The target was a DUF4397 domain-containing protein from Chlorobiales, and the chain used may be only one domain of it. DUF marks a family whose function is not established. The binder was a nanobody of 113 residues, and both chains are numbered sequentially from their first residue.

Target sequence: MTRLFLYQTIVFSLLGLSWAACGNGLEPDFRAESANARGRFRGTITFRNWPPPVPDSLQPDSLRELLFVVYRTPPSAALFLDPNNLADTIFLRRAFYRPTFQIDREIAAGTYQYVAVAQQFRGFVLDPNNWRPVGVFGGSPSNPTGAPMVIQPNQITTNVDIDVDFWRPLPFPR

Starting binder sequence: DVQLVESGGGLVQPGGSLRLSCAASESYLLKQPMAWYRQGPGEQRELVAVIDSNGKSNYADSVKGRFTISRDNAKNMVYLLMSNLRPEDTAVYYCNRFLQPPWGQGTQVTVSS

A model of the two together, with the target as the first chain:
């Protein structure tokens, strides 16, 4: 052990073992590398038919918050606010009343089945009934889940484009 | 690189109080809805409290009346004041922008005699 003893050492020889070999299950390197394989995505959100700008005290039920979301698995309406399925979010207040908003984000590699923009159109931010999808990547009324976004390690996925129309909200998946 | 660091956890007896703190590295982070979540042993993470961009707050039913979320923009801080703590409040508590993953290390709260 010497070397593994020294490393046991080298265990250890192999470190040996290859190094990552044994995974004690607790080794940070193993977890960090596999969990942290990352890529990047880019796209444009295009907005149509913005609700009229009104003070919150006069018409709080038109546009309260706007949220870009990335889910691994399509959520039902009841699970829209469940953080355990969310992979990424952006609150889009900076996009209010602009024609477009650019997305450029890093994310773990993988397949994301639901990528959308949701509007809080009434009430308080915590209640899922106060939210509705207003644009879905690859989505339509006949396909409210849209298309998957596939992220490869160390690559950039482009054309993640979402058309938002505040007059034509979509149902949540399912 | 977003920096939201939770602190203020610890061991406390039932009926006791703690104030959790969440320090934001940049002031713009607090210009959106902020939330506290918790995860007990073997459980899924659950929402505890949320404060919206206008300072209105709401709570999970299990903590309503006992917990208070607040924000101090001058100090770039979000707080969770926990009163009348119960053993079922034992969990790791996380602060983040509402619905934002991933989660940090959190701060452990243990309520035990």
């Amino acid at each position: 052990m010497t070397r593994l003893f020294l490393y046991q050492t080298i265990v250890f020889s192999l470190l040996g073992l290859s190094w990552a070999a044994c995974g004690n299950g607790l080794e940070p390197d193993f977890r960090a590398e596999s969990a942290n394989a990352r890529g990047r995505f880019r796209g444009t959100i295009t907005f149509r038919n913005w609700p009229p700008p009104v003070p919150d005290s006069l018409q709080p039920d038109s546009l309260r918050e706007l949220l870009f979301v990335v889910y691994r698995t399509p959520p039902s309406a009841a699970l829209f606010l469940d953080p355990n399925n969310l992979a990424d979010t952006i609150f889009l207040r900076r996009a209010f009343y602009r024609p477009t908003f650019q997305i450029d984000r890093e994310i773990a590699a993988g397949t994301y089945q639901y990528v959308a923009v949701a509007q809080q159109f009434r009430g308080f931010v915590l209640d899922p009934n106060n939210w509705r999808p207003v644009g879905v990547f690859g989505g339509s009324p006949s396909n409210p889940t849209g298309a998957p976004m596939v992220i490869q390690p160390n690559q950039i996925t482009t054309n993640v484009d979402i058309d938002v129309d505040f007059w034509r909200p979509l149902p949540f998946p399912r | 690189d977003v920096q939201l660091v939770e602190s203020g956890g610890g061991l406390v007896q039932p009926g006791g109080s703690l104030r959790l703190s969440c320090a934001a590295s940049e002031s713009y982070l607090l210009k959106q809805p902020m939330a506290w979540y918790r995860q007990g042993p073997g459980e899924q993470r659950e929402l505890v409290a949320v404060i919206d961009s206008n300072g209105k707050s709401n709570y999970a039913d299990s903590v309503k009346g006992r917990f208070t979320i607040s924000r101090d923009n001058a100090k770039n801080m979000v707080y969770l004041l926990m009163s009348n703590l119960r053993p079922e409040d034992t969990a790791v508590y996380y602060c983040n922008r509402f619905l934002q993953p991933p989660w940090g290390q959190g701060t452990q709260v243990t309520v035990s005699s």

All the structures here are models, and every gain or loss in binding is a computed prediction, not a measurement.

The site on the target was largely greasy. Leu81, Leu86, Phe91, Phe124, Val125 and Leu126 gave it a hydrophobic surface, with Glu65, Asp88 and Thr89 adding charge and polarity. In the starting design, binder CDR3 residues Phe98 and Leu99 sat against the leucines, CDR2 residues Val50 and Asn58 lay over Phe124 and Leu126, and CDR1 residues Gln32 and Pro33 met Phe91. This starting design was the first reference.

### Design 1: serine 57 to methionine, leucine 99 to phenylalanine

If serine 57 to methionine and leucine 99 to phenylalanine were made together, binding would probably be compromised, so the reference stayed as it was. Residue 57, in CDR2, made only marginal contact with target Phe124 before and after. In CDR3, Leu99 had touched Leu81 and Leu86 while its backbone hydrogen-bonded to Thr89. Phe99 reached more of the target, including Tyr71, Phe80 and Pro83, but that hydrogen bond was gone. The larger ring may have cost the loop its anchor, though the pair was not separated.

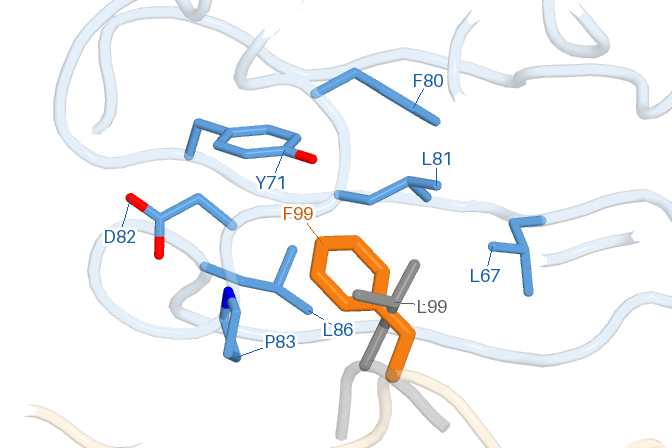
Leucine 99 to phenylalanine, with the old side chain in gray, the new one in orange and target residues Leu67, Tyr71, Phe80, Leu81, Asp82, Pro83 and Leu86 in blue. Each close-up shows one of several predicted models, with close polar atoms joined by dashes; the text follows the consensus of the predictions, so the two can differ.

### Design 2: serine 53 to glutamine, lysine 56 to valine

In silico, serine 53 to glutamine with lysine 56 to valine should lower affinity for the target by a wide margin; the reference was kept. Both residues are in CDR2. Ser53 had hydrogen-bonded to target Glu65, and Lys56 had rested on Phe124 despite lying near the like-charged Arg64. The model gave no dependable placement for the new pair, so the contacts cannot say which replacement did the harm.

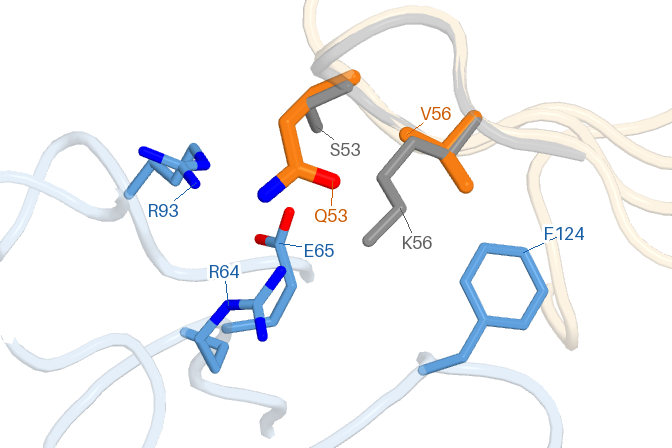
Serine 53 to glutamine and lysine 56 to valine, laid onto the earlier design's pose, with target residues Arg64, Glu65, Arg93 and Phe124.

### Design 3: valine 50 to tyrosine

Valine 50 to tyrosine was predicted to weaken binding to the target, and the reference did not change. Val50, in CDR2, had covered target Phe124 and Leu126. Tyr50 kept Leu126 and met Val125, but lost Phe124. Elsewhere, Pro33 and Ser53 lost their contacts with Glu65, and Asp52 lost Phe124. The bulkier side chain probably disturbed its neighbors.

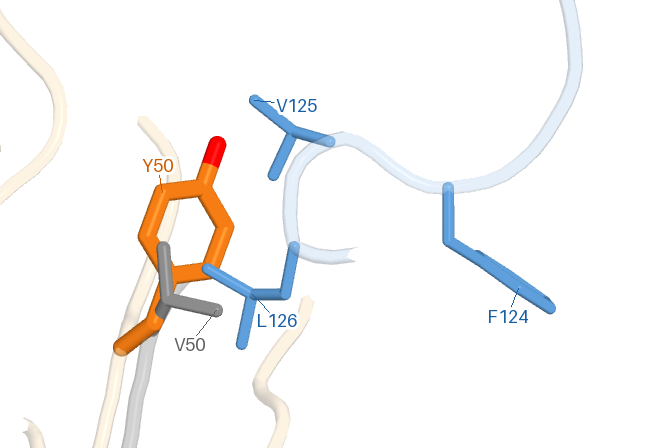
Valine 50 to tyrosine beside target residues Phe124, Val125 and Leu126.

### Design 4: proline 33 to arginine, leucine 99 to serine

Relative to the reference, proline 33 to arginine with leucine 99 to serine was predicted to make the interaction much weaker, and neither was carried forward. Pro33, in CDR1, had touched target Glu65 and Phe91; Leu99 had filled the space by Leu81 and Leu86. No trustworthy interface came back. Serine is small and polar, a likely poor substitute among leucines, but the share owed to Arg33 is unknown.

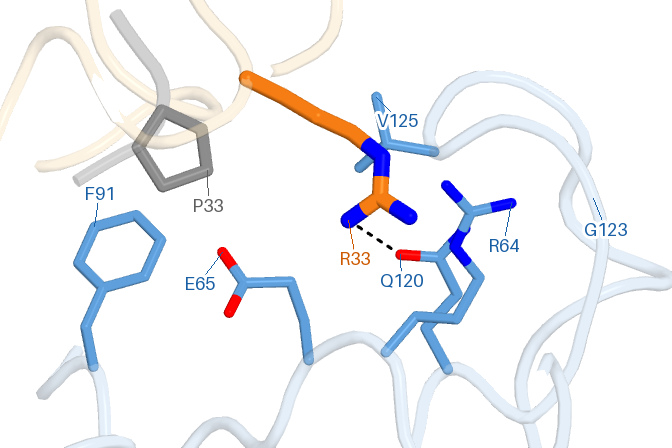
Proline 33 to arginine, with target residues Arg64, Glu65, Phe91, Gln120, Gly123 and Val125.

### Design 5: phenylalanine 98 to glutamate

If phenylalanine 98 to glutamate were made, binding would probably be severely compromised; the reference stood. Phe98, in CDR3, had been surrounded by target Leu81, Phe91, Val125 and Leu126. The model could not place the glutamate variant with confidence. A negative charge among four hydrophobic side chains is the likely reason.

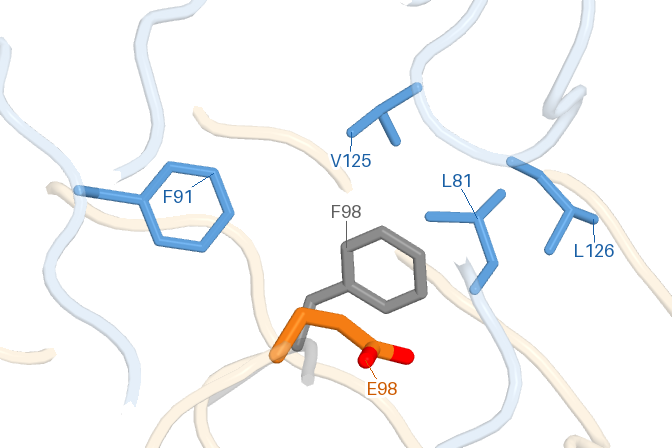
Phenylalanine 98 to glutamate, laid onto the earlier design's pose, near target residues Leu81, Phe91, Val125 and Leu126.

### Design 6: proline 33 to aspartate

In silico, proline 33 to aspartate should lower affinity for the target sharply, so the reference was retained. Pro33 had lain against target Glu65 and Phe91, and the variant's binding arrangement was not resolved. Aspartate would bring a negative charge toward Glu65, which is already negative, and would offer Phe91 less hydrophobic surface.

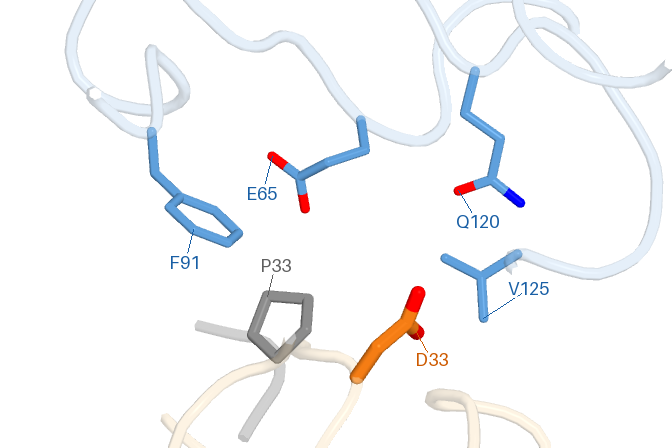
Proline 33 to aspartate, with target residues Glu65, Phe91, Gln120 and Val125.

### Design 7: serine 53 to threonine, glutamine 100 to glycine

Serine 53 to threonine with glutamine 100 to glycine was predicted to strengthen binding to the target, and this design became the new reference. In CDR2, Thr53 kept the hydrogen bond to target Glu65, added one to Arg93 and also rested against Arg93. In CDR3, Gln100 had hydrogen-bonded to Thr89, and Gly100 left only a slight contact there. Binder Arg97 now hydrogen-bonded to Thr89, though it also lay near the like-charged target Arg105. The new contacts may have outweighed the lost ones, but the two replacements were not tested apart.

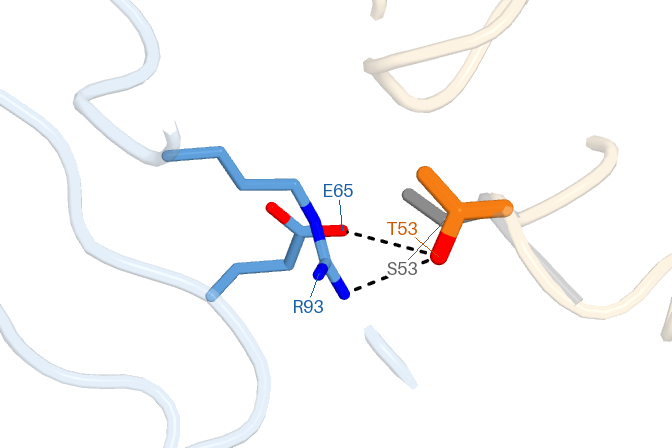
Serine 53 to threonine, with the old binder laid onto the new pose and target residues Glu65 and Arg93 shown.

### Design 8: phenylalanine 98 to valine, leucine 99 to isoleucine

Relative to the reference, phenylalanine 98 to valine with leucine 99 to isoleucine was predicted to make the interaction far weaker, and the reference was unchanged. Both new CDR3 side chains were still hydrophobic, yet no reliable pose emerged. Valine is much smaller than phenylalanine and probably left space unfilled near target Leu81 and Leu126. The effect of isoleucine cannot be singled out.

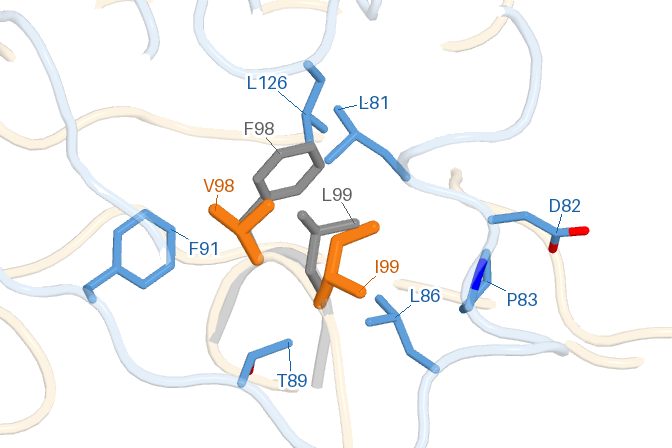
Leucine 99 to isoleucine and phenylalanine 98 to valine, with target residues Leu81, Asp82, Pro83, Leu86, Thr89, Phe91 and Leu126.

### Design 9: glutamine 32 to phenylalanine, glycine 100 to aspartate

If glutamine 32 to phenylalanine and glycine 100 to aspartate were made together, binding would probably be improved, and the pair entered the reference. In CDR1, Gln32 had touched target Phe91; Phe32 touched both Phe91 and Arg93. Asp100 also met Phe91. The Lys31 backbone gained a hydrogen bond to Arg93, and Leu99 reached Leu67. In exchange, Pro33 lost Glu65 and Phe91, and Thr53 lost its hydrogen bond to Glu65. An aromatic ring plausibly suits Phe91 better than a polar amide does, but the credit remains shared.

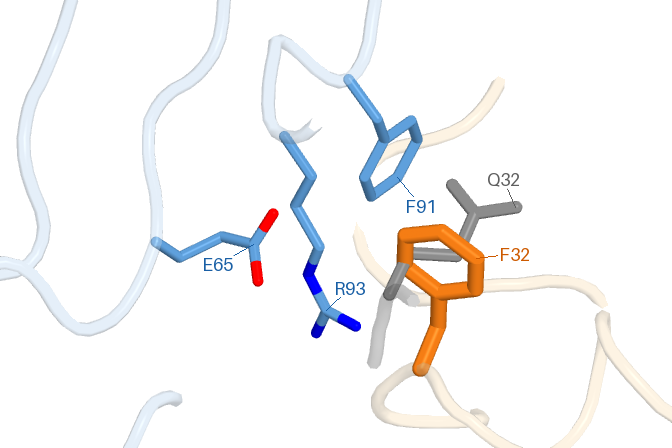
Glutamine 32 to phenylalanine beside target residues Glu65, Phe91 and Arg93.

### Design 10: proline 101 to leucine

In silico, proline 101 to leucine should raise affinity for the target, and it was carried forward as the new reference. This CDR3 residue touched target Leu86, Ala87 and Asp88 both before and after. The listed changes lay elsewhere: Phe32 now met Glu65, and Leu99 met Trp131. Leucine's larger hydrophobic side chain may fit better beside Leu86, but the local contacts alone do not explain the gain.

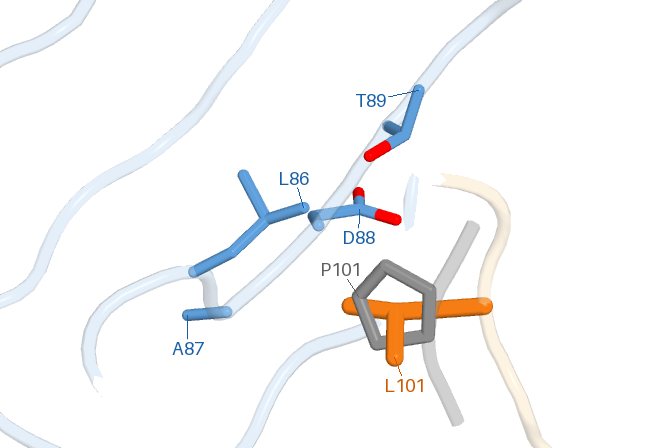
Proline 101 to leucine, with target residues Leu86, Ala87, Asp88 and Thr89.

### Design 11: proline 33 to methionine, phenylalanine 98 to lysine

Proline 33 to methionine with phenylalanine 98 to lysine was predicted to weaken binding to the target drastically, and the reference held. By this stage Pro33 rested on target Val125, while Phe98 covered Leu81, Val125 and Leu126. The variant's interface could not be modelled with confidence. A positive charge at 98 would sit poorly in that hydrophobic patch; methionine's part is unresolved.

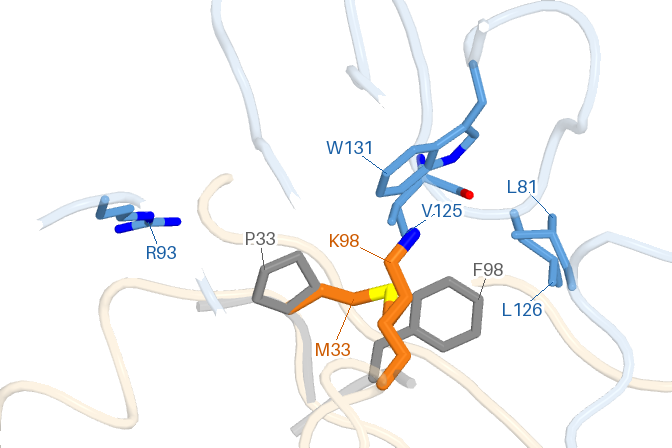
Phenylalanine 98 to lysine and proline 33 to methionine, laid onto the earlier design's pose, with target residues Leu81, Arg93, Val125, Leu126 and Trp131.

### Design 12: leucine 99 to asparagine

Relative to the reference, leucine 99 to asparagine was predicted to make the interaction much weaker, and it was not kept. Leu99 now touched target Leu67, Leu81, Leu86 and Trp131, with its backbone still hydrogen-bonded to Thr89. For Asn99 the model offered no firm pose. Asparagine is close to leucine in size but polar, so lost hydrophobicity is the likely cause.

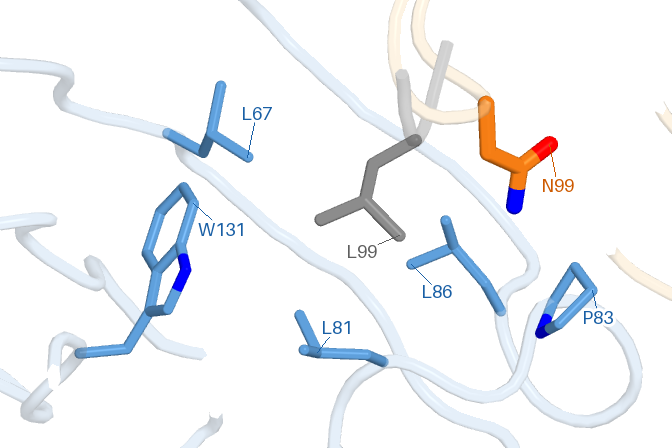
Leucine 99 to asparagine, laid onto the earlier design's pose, with target residues Leu67, Leu81, Pro83, Leu86 and Trp131.

### Design 13: leucine 99 to aspartate

If leucine 99 to aspartate were made, binding would probably be badly compromised, and the reference again stayed in place. The surroundings were the same three leucines and Trp131 of the target, and again no arrangement could be relied on. Aspartate would put a full negative charge where the target offers mostly hydrophobic surface.

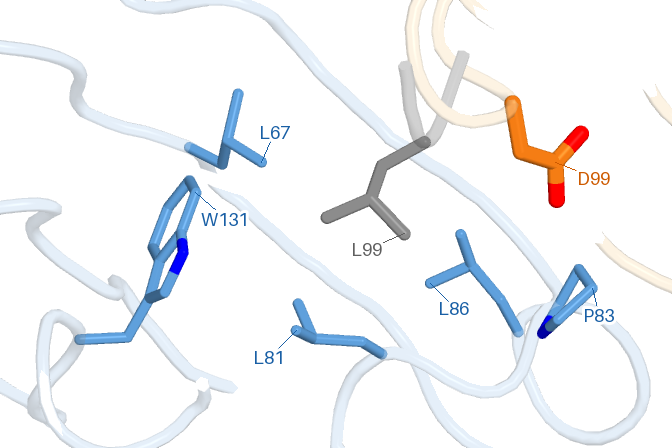
Leucine 99 to aspartate, laid onto the earlier design's pose, with target residues Leu67, Leu81, Pro83, Leu86 and Trp131.

### Design 14: lysine 31 to alanine, leucine 101 to phenylalanine

In silico, lysine 31 to alanine with leucine 101 to phenylalanine should lower affinity for the target greatly, so neither was adopted. The hydrogen bond from residue 31 to target Arg93 survived, as it comes from the binder's backbone. Phe101 kept Ala87 and Asp88 but lost Leu86. That one lost contact hardly accounts for so large a predicted drop, and the pair was not separated.

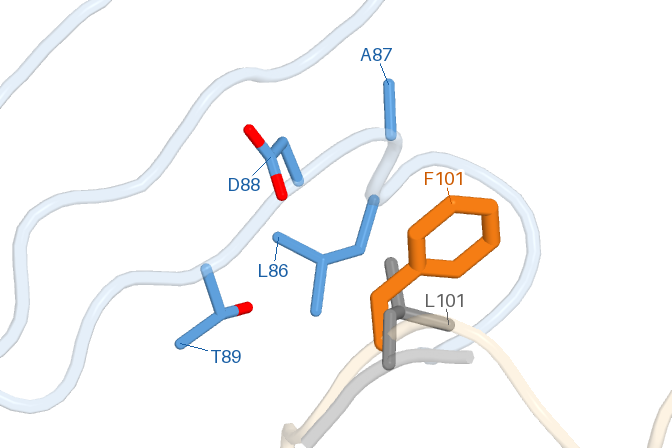
Leucine 101 to phenylalanine, with target residues Leu86, Ala87, Asp88 and Thr89.

### Design 15: phenylalanine 32 to tyrosine, leucine 101 to lysine

Phenylalanine 32 to tyrosine with leucine 101 to lysine was predicted to leave binding to the target about unchanged, and the reference was not replaced. Tyr32 kept target Glu65, Phe91 and Arg93, as expected of a similar aromatic ring. Lys101 kept Leu86, Ala87 and Asp88, and its side chain added a hydrogen bond to the backbone of Leu86. That extra bond brought no clear predicted gain.

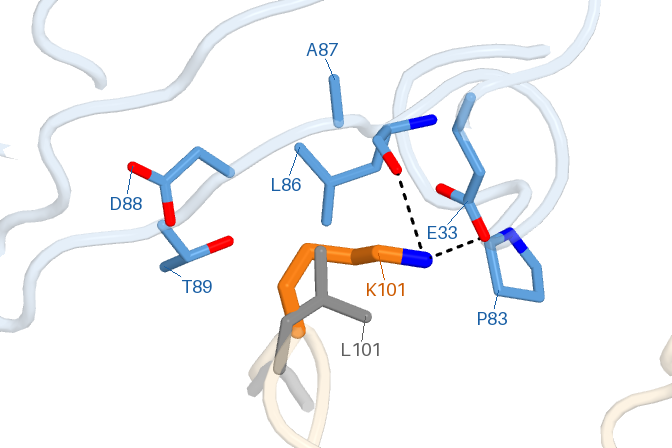
Leucine 101 to lysine, with target residues Glu33, Pro83, Leu86, Ala87, Asp88 and Thr89.

### The best design and what the target wants

The best design overall was the one made by proline 101 to leucine. It differed from the start by Phe32, Thr53, Asp100 and Leu101, and was predicted to bind far better.

Final binder sequence: DVQLVESGGGLVQPGGSLRLSCAASESYLLKFPMAWYRQGPGEQRELVAVIDTNGKSNYADSVKGRFTISRDNAKNMVYLLMSNLRPEDTAVYYCNRFLDLPWGQGTQVTVSS

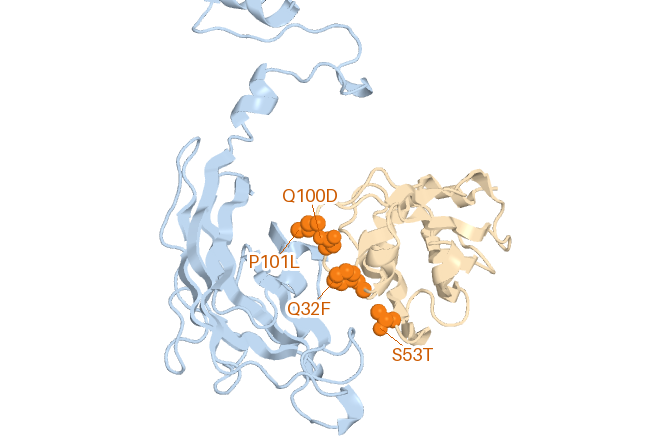
The whole final complex, with the target in pale blue, the binder in pale orange and the side chains that differ from the start as orange spheres.

The predictions favor a hydrophobic CDR3 core. Position 99 wants leucine: asparagine and aspartate each failed alone in the models, and phenylalanine, serine and isoleucine fared badly in pairs. Position 98 wants a large, uncharged side chain such as phenylalanine. Glutamate alone was predicted to be very damaging, and the pairs containing valine or lysine did no better.

At position 33, the predictions favor keeping proline and avoiding aspartate; arginine and methionine were seen only in poorly ranked pairs. At position 50, compact valine was preferred to tyrosine. Position 32 appears to suit an aromatic residue facing Phe91 and Arg93, with tyrosine seemingly tolerated. Position 101 favored leucine over proline; lysine looked acceptable beside Tyr32, while phenylalanine appeared only in a failing pair.

Threonine 53 and aspartate 100 belong to the best design, but each arrived with a partner, so their separate worth is uncertain. Framework contacts from Tyr37, Arg45 and Leu47 were never varied, and neither was Asn58 in CDR2. The clearest thing to avoid is charge or polarity at the buried CDR3 positions 98 and 99. A longer contact list is also a poor guide by itself, since Phe99 touched more of the target and still ranked worse.